# Shaping a minibinder for ribosomal protein eL31

The target, archaeal large ribosomal subunit protein eL31: MEEKILKIPLGKVRKHSRHSRANKAVKVAKEELSKHLKLDKDDIYLDQGINEKIWENGIQNPPSKIKVRAMKFEDGVAEVELAEE

The starting design, a 92-residue minibinder: SERMKRLIRRMKRQIWLRLLDYASQEDLKKIDGEMFEETIEMFENHDPDDLGAVRELMDRWYRIFVRHGVDEEKIREAMEEVWREFMERVRQ

Predicted starting complex, target first:
Amino acid sequence: MEEKILKIPLGKVRKHSRHSRANKAVKVAKEELSKHLKLDKDDIYLDQGINEKIWENGIQNPPSKIKVRAMKFEDGVAEVELAEE
Amino acid sequence: SERMKRLIRRMKRQIWLRLLDYASQEDLKKIDGEMFEETIEMFENHDPDDLGAVRELMDRWYRIFVRHGVDEEKIREAMEEVWREFMERVRQ
Repeated sequence: MEEKILKIPLGKVRKHSRHSRANKAVKVAKEELSKHLKLDKDDIYLDQGINEKIWENGIQNPPSKIKVRAMKFEDGVAEVELAEE
Repeated sequence: SERMKRLIRRMKRQIWLRLLDYASQEDLKKIDGEMFEETIEMFENHDPDDLGAVRELMDRWYRIFVRHGVDEEKIREAMEEVWREFMERVRQ
């Protein structure tokens, strides 16, 4: 098991239409995590709290970044949860 | 089935995560490796769709945490919660 604290920028979602930004933000978060963790996106599981954080201000207003704690297990899967400051 | 294997691996990780505060980081790394090895052995020697085999695997996981000094009441609480979640997903 490896633990990493990561700040994931989500700002590039703003170039997408407003009604799809939150869905794109989840995809962007998985893409960024895939790069940092060297895992396929399908092997990255986001805790429900991350989805709730991305959607909390509506589908048009995801946060510009989120701070997360990622734990990579021996089975080759990562579990990712919100790391609040 | 492959679905059942994925659910069992998720249950393993969810138990470990609930017990994060009850062991040192060094011990938690060893526990992760030991749980993984027991899980692979079960998949190789038993049908992962056999709930009896799954509960026996949970007993093996339980003993791993005990060997590393984790409070048994905390282990039972975590496993009961995760078992309920696992069974809800199996029934879907």

The target site spans strand residues Tyr45, Arg69, Met71, Phe73, Val77, Glu79 and Glu81, plus loop residues Met1, Glu74 and Asp75. The binder meets this mix of hydrophobic and charged side chains with its first two helices.

All structures here are computed models, and all binding outcomes are predictions drawn from them, not measurements. Each variant is built on and compared with the current lead, the best design so far.

## 1. R10F

Q: Binder Arg10, in helix 1, only grazes target Tyr45 and Glu79. Does R10F raise binding?

A: It doesn't; it lowers predicted binding, and the starting design stays. No reliable pose emerges. Losing a positive charge near an acidic surface may matter even where contact is light.

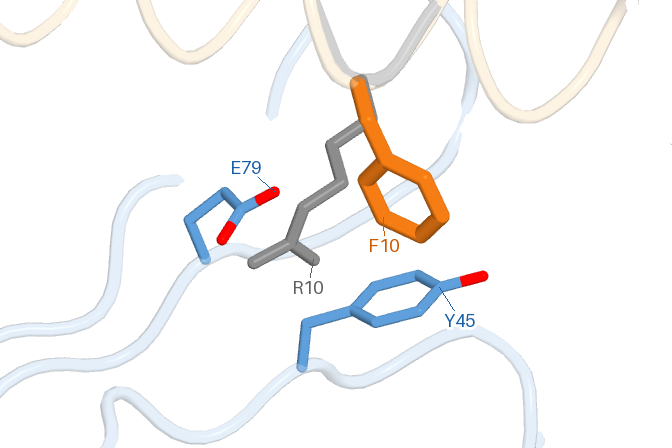
R10F laid onto the earlier pose, with the old side chain gray, the new one orange, and target Tyr45 and Glu79 blue. Here and below, any dashes link polar atoms that lie close in one sampled model; the text follows the consensus of the predictions, so the two can differ.

## 2. F36R

Q: Binder Phe36, in helix 2, rests against target Glu74 and Asp75. What happens to binding with F36R?

A: It is predicted to go down, so Phe36 stays. The binder's placement becomes uncertain. Although arginine complements the loop's charge, a flat ring may fit its shape better.

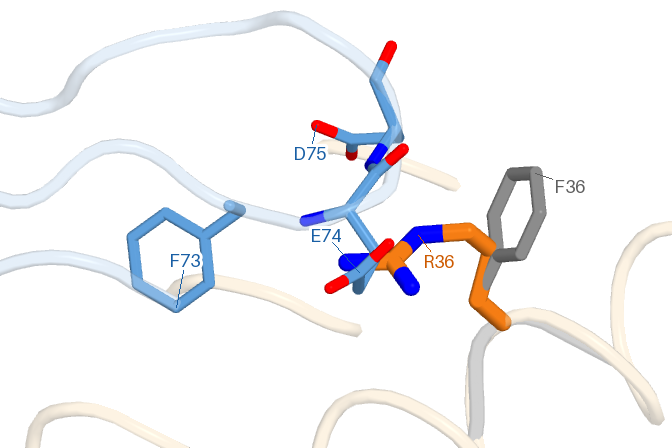
F36R laid onto the earlier pose, beside target Phe73, Glu74 and Asp75.

## 3. R13K

Q: Binder Arg13, in helix 1, lies across target Phe73 and Val77 and forms salt bridges with Asp75 and Glu79. Does R13K bind more poorly, as a colleague suspects?

A: Yes, the prediction agrees, and Arg13 stays. There is no dependable pose to inspect. Lysine keeps the charge but lacks the broad guanidinium group that probably helps arginine reach both acids.

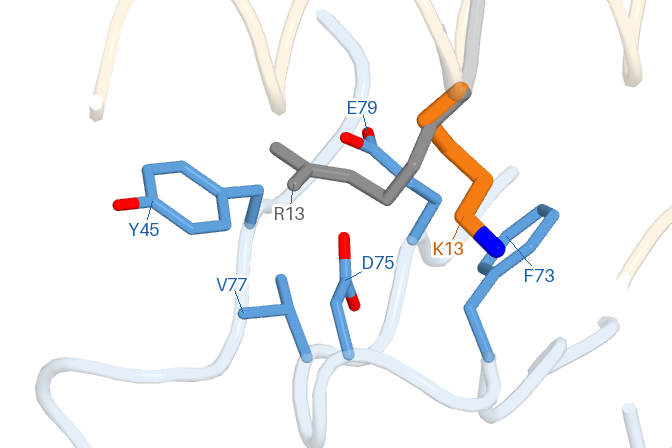
R13K laid onto the earlier pose, near target Phe73, Asp75, Val77 and Glu79.

## 4. R10P

Q: R10P replaces the binder arginine that brushes target Tyr45 and Glu79. Where does it land relative to the current lead?

A: Below it in predicted binding, so it is dropped. Its pose is unresolved. Like phenylalanine, proline removes the charge, and it may also distort helix 1.

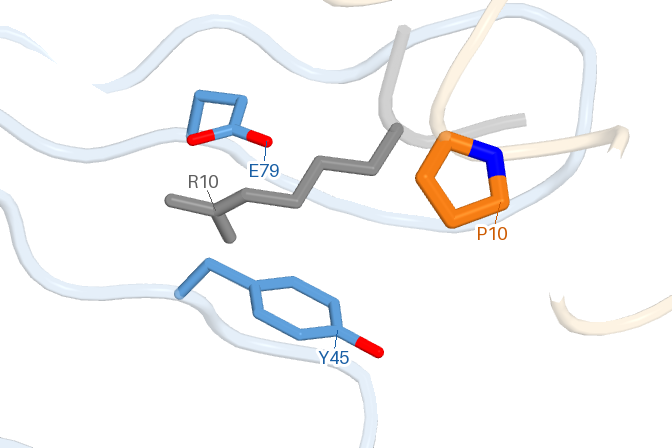
R10P beside target Tyr45 and Glu79.

## 5. W16L

Q: Binder Trp16, in helix 1, sits against target Met1 and Phe73. Say whether W16L raises binding.

A: It does in the prediction, and this variant becomes the current lead. Leu16 keeps the Phe73 contact, while binder Leu20 and Leu28 now reach target Met1. The smaller side chain may let its neighbours close in.

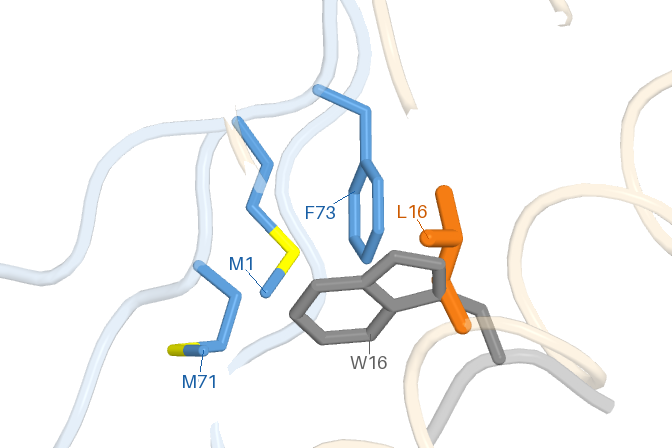
W16L with target Met1, Met71 and Phe73.

## 6. L20F

Q: Binder Leu20, in helix 1, touches target Met1 and Met71. What happens to binding with L20F?

A: It is expected to stay put, and the current lead stands. Phe20 keeps both methionines and adds target Glu3, while binder Leu16 reaches Met1. The extra contacts bring no clear benefit.

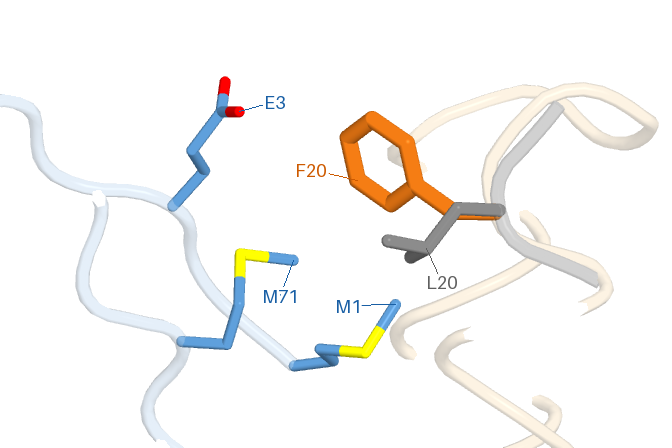
L20F with target Met1, Glu3 and Met71.

## 7. R9N

Q: Binder Arg9, in helix 1, hardly reaches target Asp75. Is a colleague correct that R9N binds more poorly?

A: No, it is predicted to bind more strongly, and R9N is carried forward. Asn9 settles against Asp75. A short polar side chain may fit beside this loop more easily than a long, flexible one.

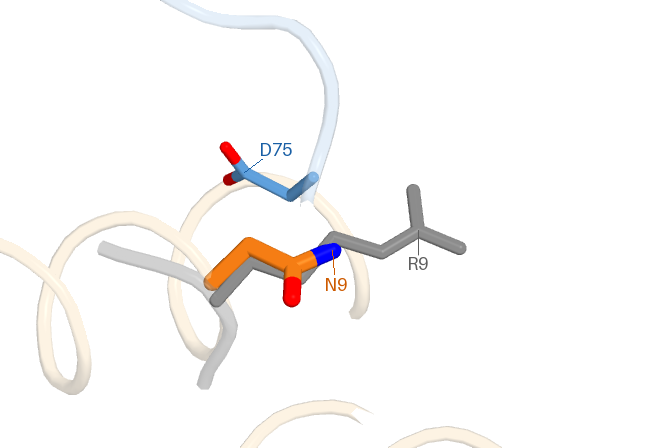
R9N beside target Asp75.

## 8. R13I

Q: Binder Arg13 covers target Phe73 and Val77 and pairs with Asp75 and Glu79. Where does R13I land relative to the current lead?

A: Far below it in predicted binding, so Arg13 remains. No trustworthy pose results. Isoleucine offers hydrophobic surface but cannot form salt bridges, which probably explains the loss.

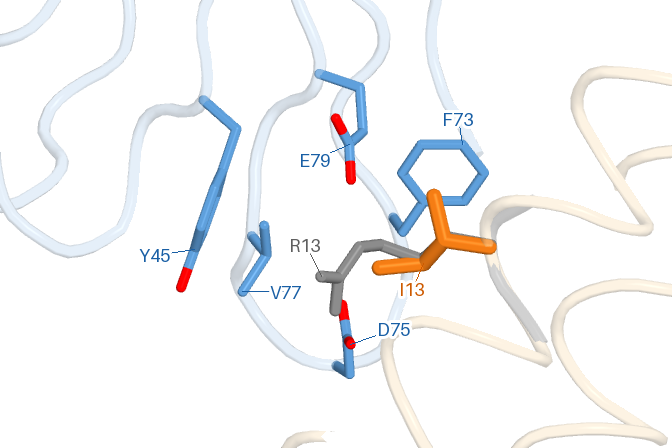
R13I laid onto the earlier pose, near target Phe73, Asp75, Val77 and Glu79.

## 9. L20R

Q: Binder Leu20 now leans on target Met1. Does L20R raise binding?

A: It does, as modelled, and the substitution joins the current lead. Arg20 forms a salt bridge with target Glu81, though it lies near the like charge of target Arg69. Binder Lys12 also pairs with target Asp75, and binder Lys29 with target Glu2. These attractions plausibly outweigh the repulsion and the lost Met1 contact.

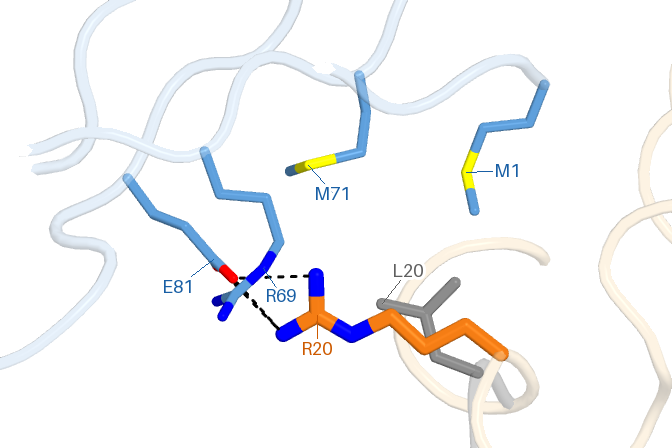
L20R with target Met1, Arg69, Met71 and Glu81.

## 10. L17W

Q: Binder Leu17, in helix 1, nestles among target Met71, Phe73 and Glu79. What happens to binding with L17W?

A: It is predicted to fall steeply, so Leu17 stays. Trp17 keeps Met71 but trades Phe73 and Glu79 for target Arg69 and Glu81, and binder Lys29 loses its packing against target Glu2. The indole seems too large for leucine's niche.

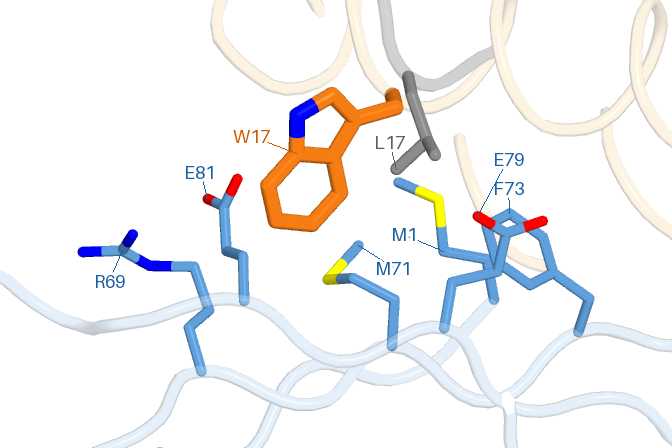
L17W with target Arg69, Met71, Phe73, Glu79 and Glu81.

## 11. R13K/D32Y

Q: Binder Arg13 bridges target Asp75 and Glu79. Binder Asp32, in helix 2, touches target Phe73 and hydrogen-bonds to the backbone of Met1 and Glu74. Is it true that R13K/D32Y binds more poorly?

A: Yes, far more poorly by prediction, and neither substitution is kept. The pose is uncertain. R13K already hurts alone in variant 3, and tyrosine may break the backbone bonds, but their shares cannot be separated here.

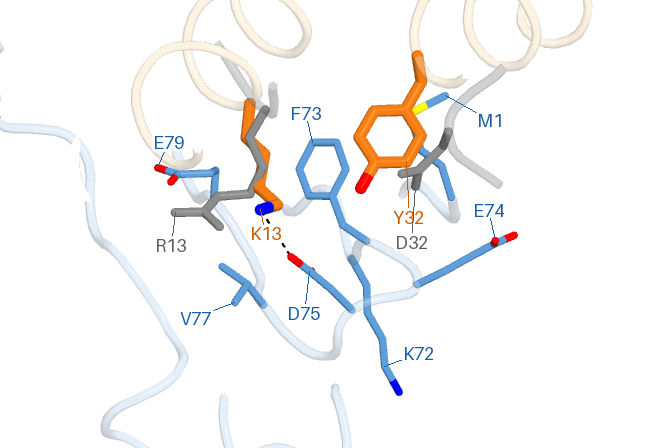
R13K/D32Y with target Met1, Phe73, Glu74, Asp75 and Glu79.

## 12. R67S

Q: Binder Arg67, in helix 3, has no lasting contact with the target. Where does R67S land relative to the current lead?

A: On par in predicted binding, and it is not adopted. Ser67 makes no lasting contact either, which likely explains the indifference.

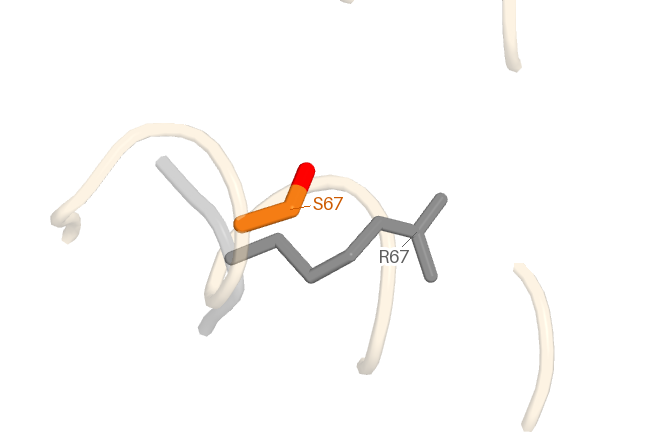
R67S, with no target residue close enough to draw.

## 13. L16W/G33K

Q: Binder Leu16 contacts target Phe73, and binder Gly33, in helix 2, skims target Glu74. Say whether L16W/G33K raises binding.

A: It is predicted to, and both substitutions enter the current lead. Trp16 spans target Met1 and Phe73, while Lys33 only skims Glu74. Binder Asn9 and Lys12 gain packing against target Asp75, as does binder Arg10 against target Tyr45. Binder Arg13 loses its packing against Asp75, and binder Lys29 leaves target Glu2.

Lysine may suit the acidic loop, but neither substitution is isolated here. Since leucine beats tryptophan in variant 5, either the surroundings change that preference or Lys33 makes up the difference.

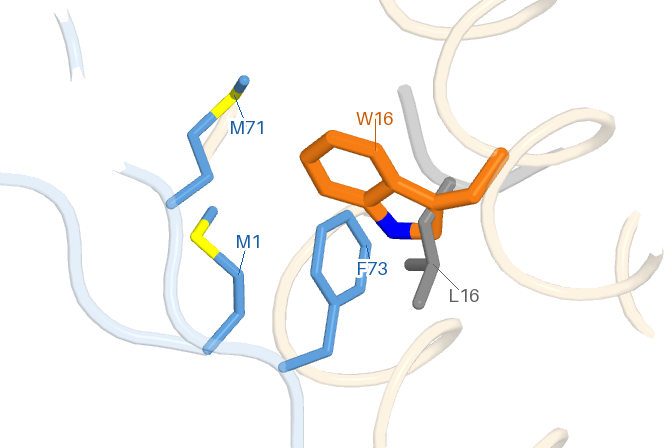
L16W with target Met1, Met71 and Phe73.

## 14. N9I/R13A

Q: Binder Asn9 touches target Asp75, while binder Arg13 engages target Phe73, Asp75, Val77 and Glu79. What happens to binding with N9I/R13A?

A: It is expected to go down, and the pair is dropped. Ile9 contacts Asp75 and Val77, but Ala13 keeps only Phe73. Binder Arg6 reaches target Asp43 and the Asp42 backbone, and binder Arg10 pairs with Glu79. These gains apparently cannot replace Arg13's salt bridges.

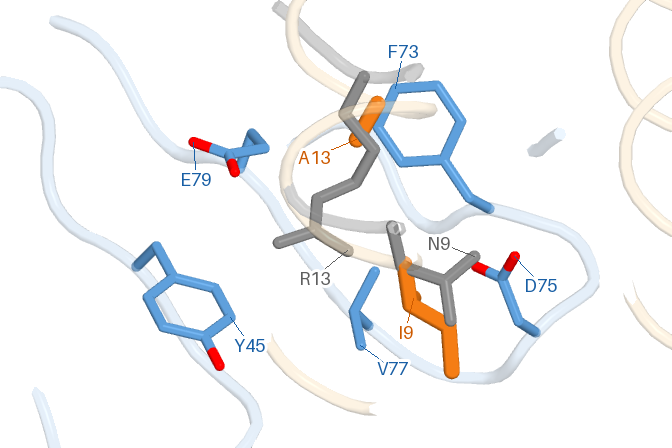
N9I/R13A with target Phe73, Asp75, Val77 and Glu79.

## 15. R13Y

Q: R13Y replaces the binder arginine that lies over target Phe73 and Val77 and bridges Asp75 and Glu79. A colleague expects poorer binding; do you agree?

A: Yes, computed binding is much weaker, and the current lead stands. Tyr13 preserves the packing and hydrogen-bonds to Asp75, but the salt bridges vanish, and binder Asn9 and Lys12 no longer press against Asp75. Filling the space without the charge seems insufficient.

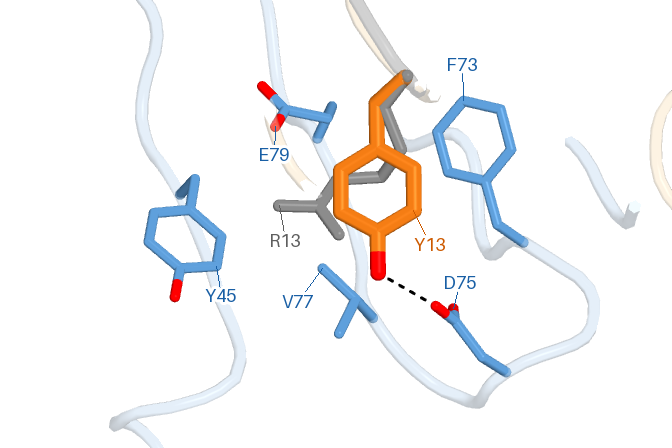
R13Y with target Phe73, Asp75, Val77 and Glu79.

## 16. R13A

Q: R13A alone trims the binder side chain that meets target Phe73, Asp75, Val77 and Glu79. Where does it land relative to the current lead?

A: Far below it in the prediction, so Arg13 stays. Ala13 touches only Phe73. Binder Arg6 pairs with target Asp43, and binder Arg10 and Gln14 engage Glu79, apparently without making up for the arginine. The milder loss in variant 14 suggests that Ile9 partly compensates, perhaps by covering Val77.

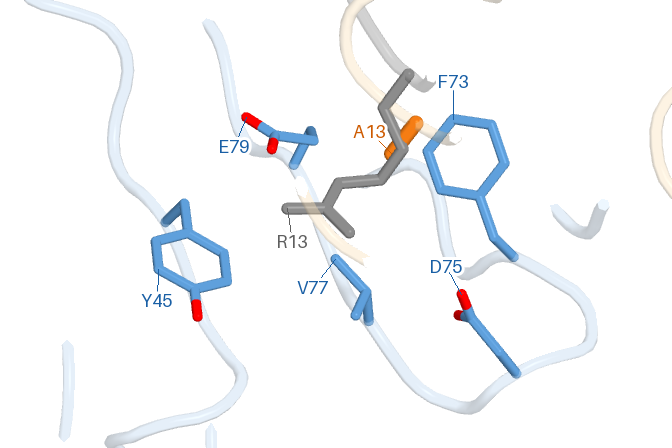
R13A with target Phe73, Asp75, Val77 and Glu79.

## 17. Q14Y

Q: Binder Gln14, in helix 1, makes only glancing contact with target Glu79. Does Q14Y raise binding?

A: It doesn't; predicted binding is flat, and Gln14 stays. Tyr14 is equally peripheral. Binder Arg13 gains packing against target Asp75 while binder Arg10 loses target Tyr45, shifts that may cancel.

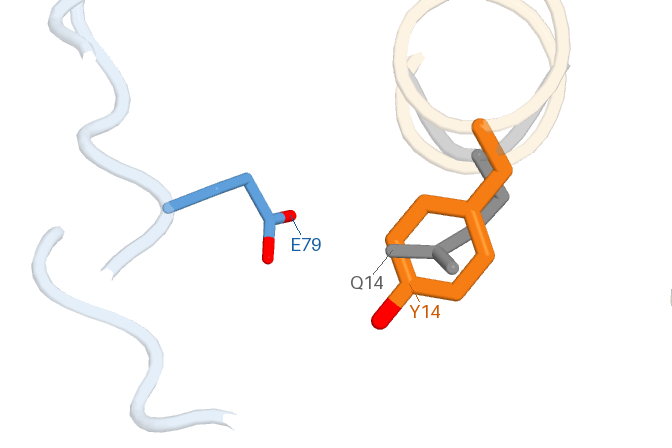
Q14Y beside target Glu79.

## 18. D32I

Q: Binder Asp32 touches target Phe73 and hydrogen-bonds to the Met1 and Glu74 backbone, close to Glu74's like charge. What happens to binding with D32I?

A: It is predicted to drop sharply, so Asp32 stays. Ile32 retains only Phe73. The backbone hydrogen bonds appear to be worth much more than relief from the repulsion.

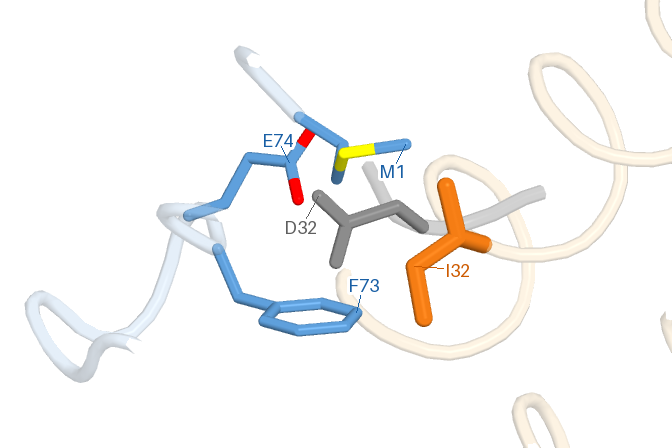
D32I with target Met1, Phe73 and Glu74.

## 19. R20K/D32H

Q: Binder Arg20 pairs with target Glu81, and binder Asp32 holds the backbone of target Met1 and Glu74. Does R20K/D32H bind more poorly, as a colleague thinks?

A: Yes, modelled binding is far weaker, and neither substitution is kept. The binder takes a different pose: Lys20 meets target Glu74, while His32 contacts target Phe73 and Val77 and hydrogen-bonds to Asp75 and Glu79. Losing Asp32 may release the original pose, though R20K could contribute too.

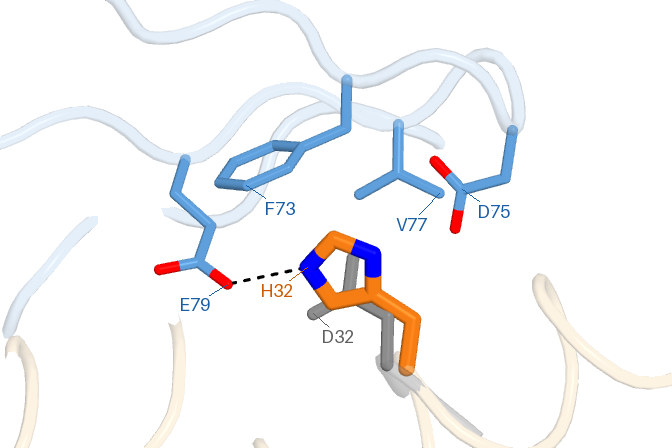
D32H, with the old binder laid onto the new pose, near target Phe73, Asp75, Val77 and Glu79.

## The overall best design

Variant 13 ranks highest, with far better predicted binding than the start and a confidently modelled interface. It differs from the start by R9N/L20R/G33K, since position 16 returns to tryptophan.

Its sequence: SERMKRLINRMKRQIWLRLRDYASQEDLKKIDKEMFEETIEMFENHDPDDLGAVRELMDRWYRIFVRHGVDEEKIREAMEEVWREFMERVRQ

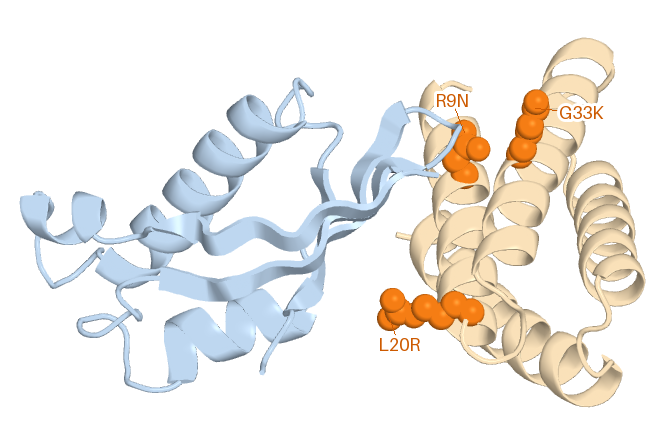
The whole final complex, with the target pale blue, the binder pale orange, and the side chains changed by R9N/L20R/G33K as orange spheres.

## What this target wants from a binder

The predictions favor a close hydrophobic fit around target Phe73, bordered by well-placed polar groups. Binder position 13 calls for arginine, which covers target Phe73 and Val77 while bridging Asp75 and Glu79; lysine, isoleucine, tyrosine and alanine all fall short. Position 32 favors aspartate, apparently for its hydrogen bonds to the backbone of target Met1 and Glu74.

For packing, the models prefer leucine at binder position 17 and phenylalanine at 36, while 16 accommodates leucine or tryptophan. Around the edge, they favor asparagine at 9, arginine at 10, and arginine at 20 facing target Glu81. Binder Lys33 is supported only alongside Trp16, and the substitutions tried at 14 and 67 make little difference.

The predictions argue against replacing binder Arg13 or Asp32, crowding position 17 with tryptophan, or putting phenylalanine or proline at 10. They also warn against trading the ring at 36 for arginine simply because the target's loop is acidic.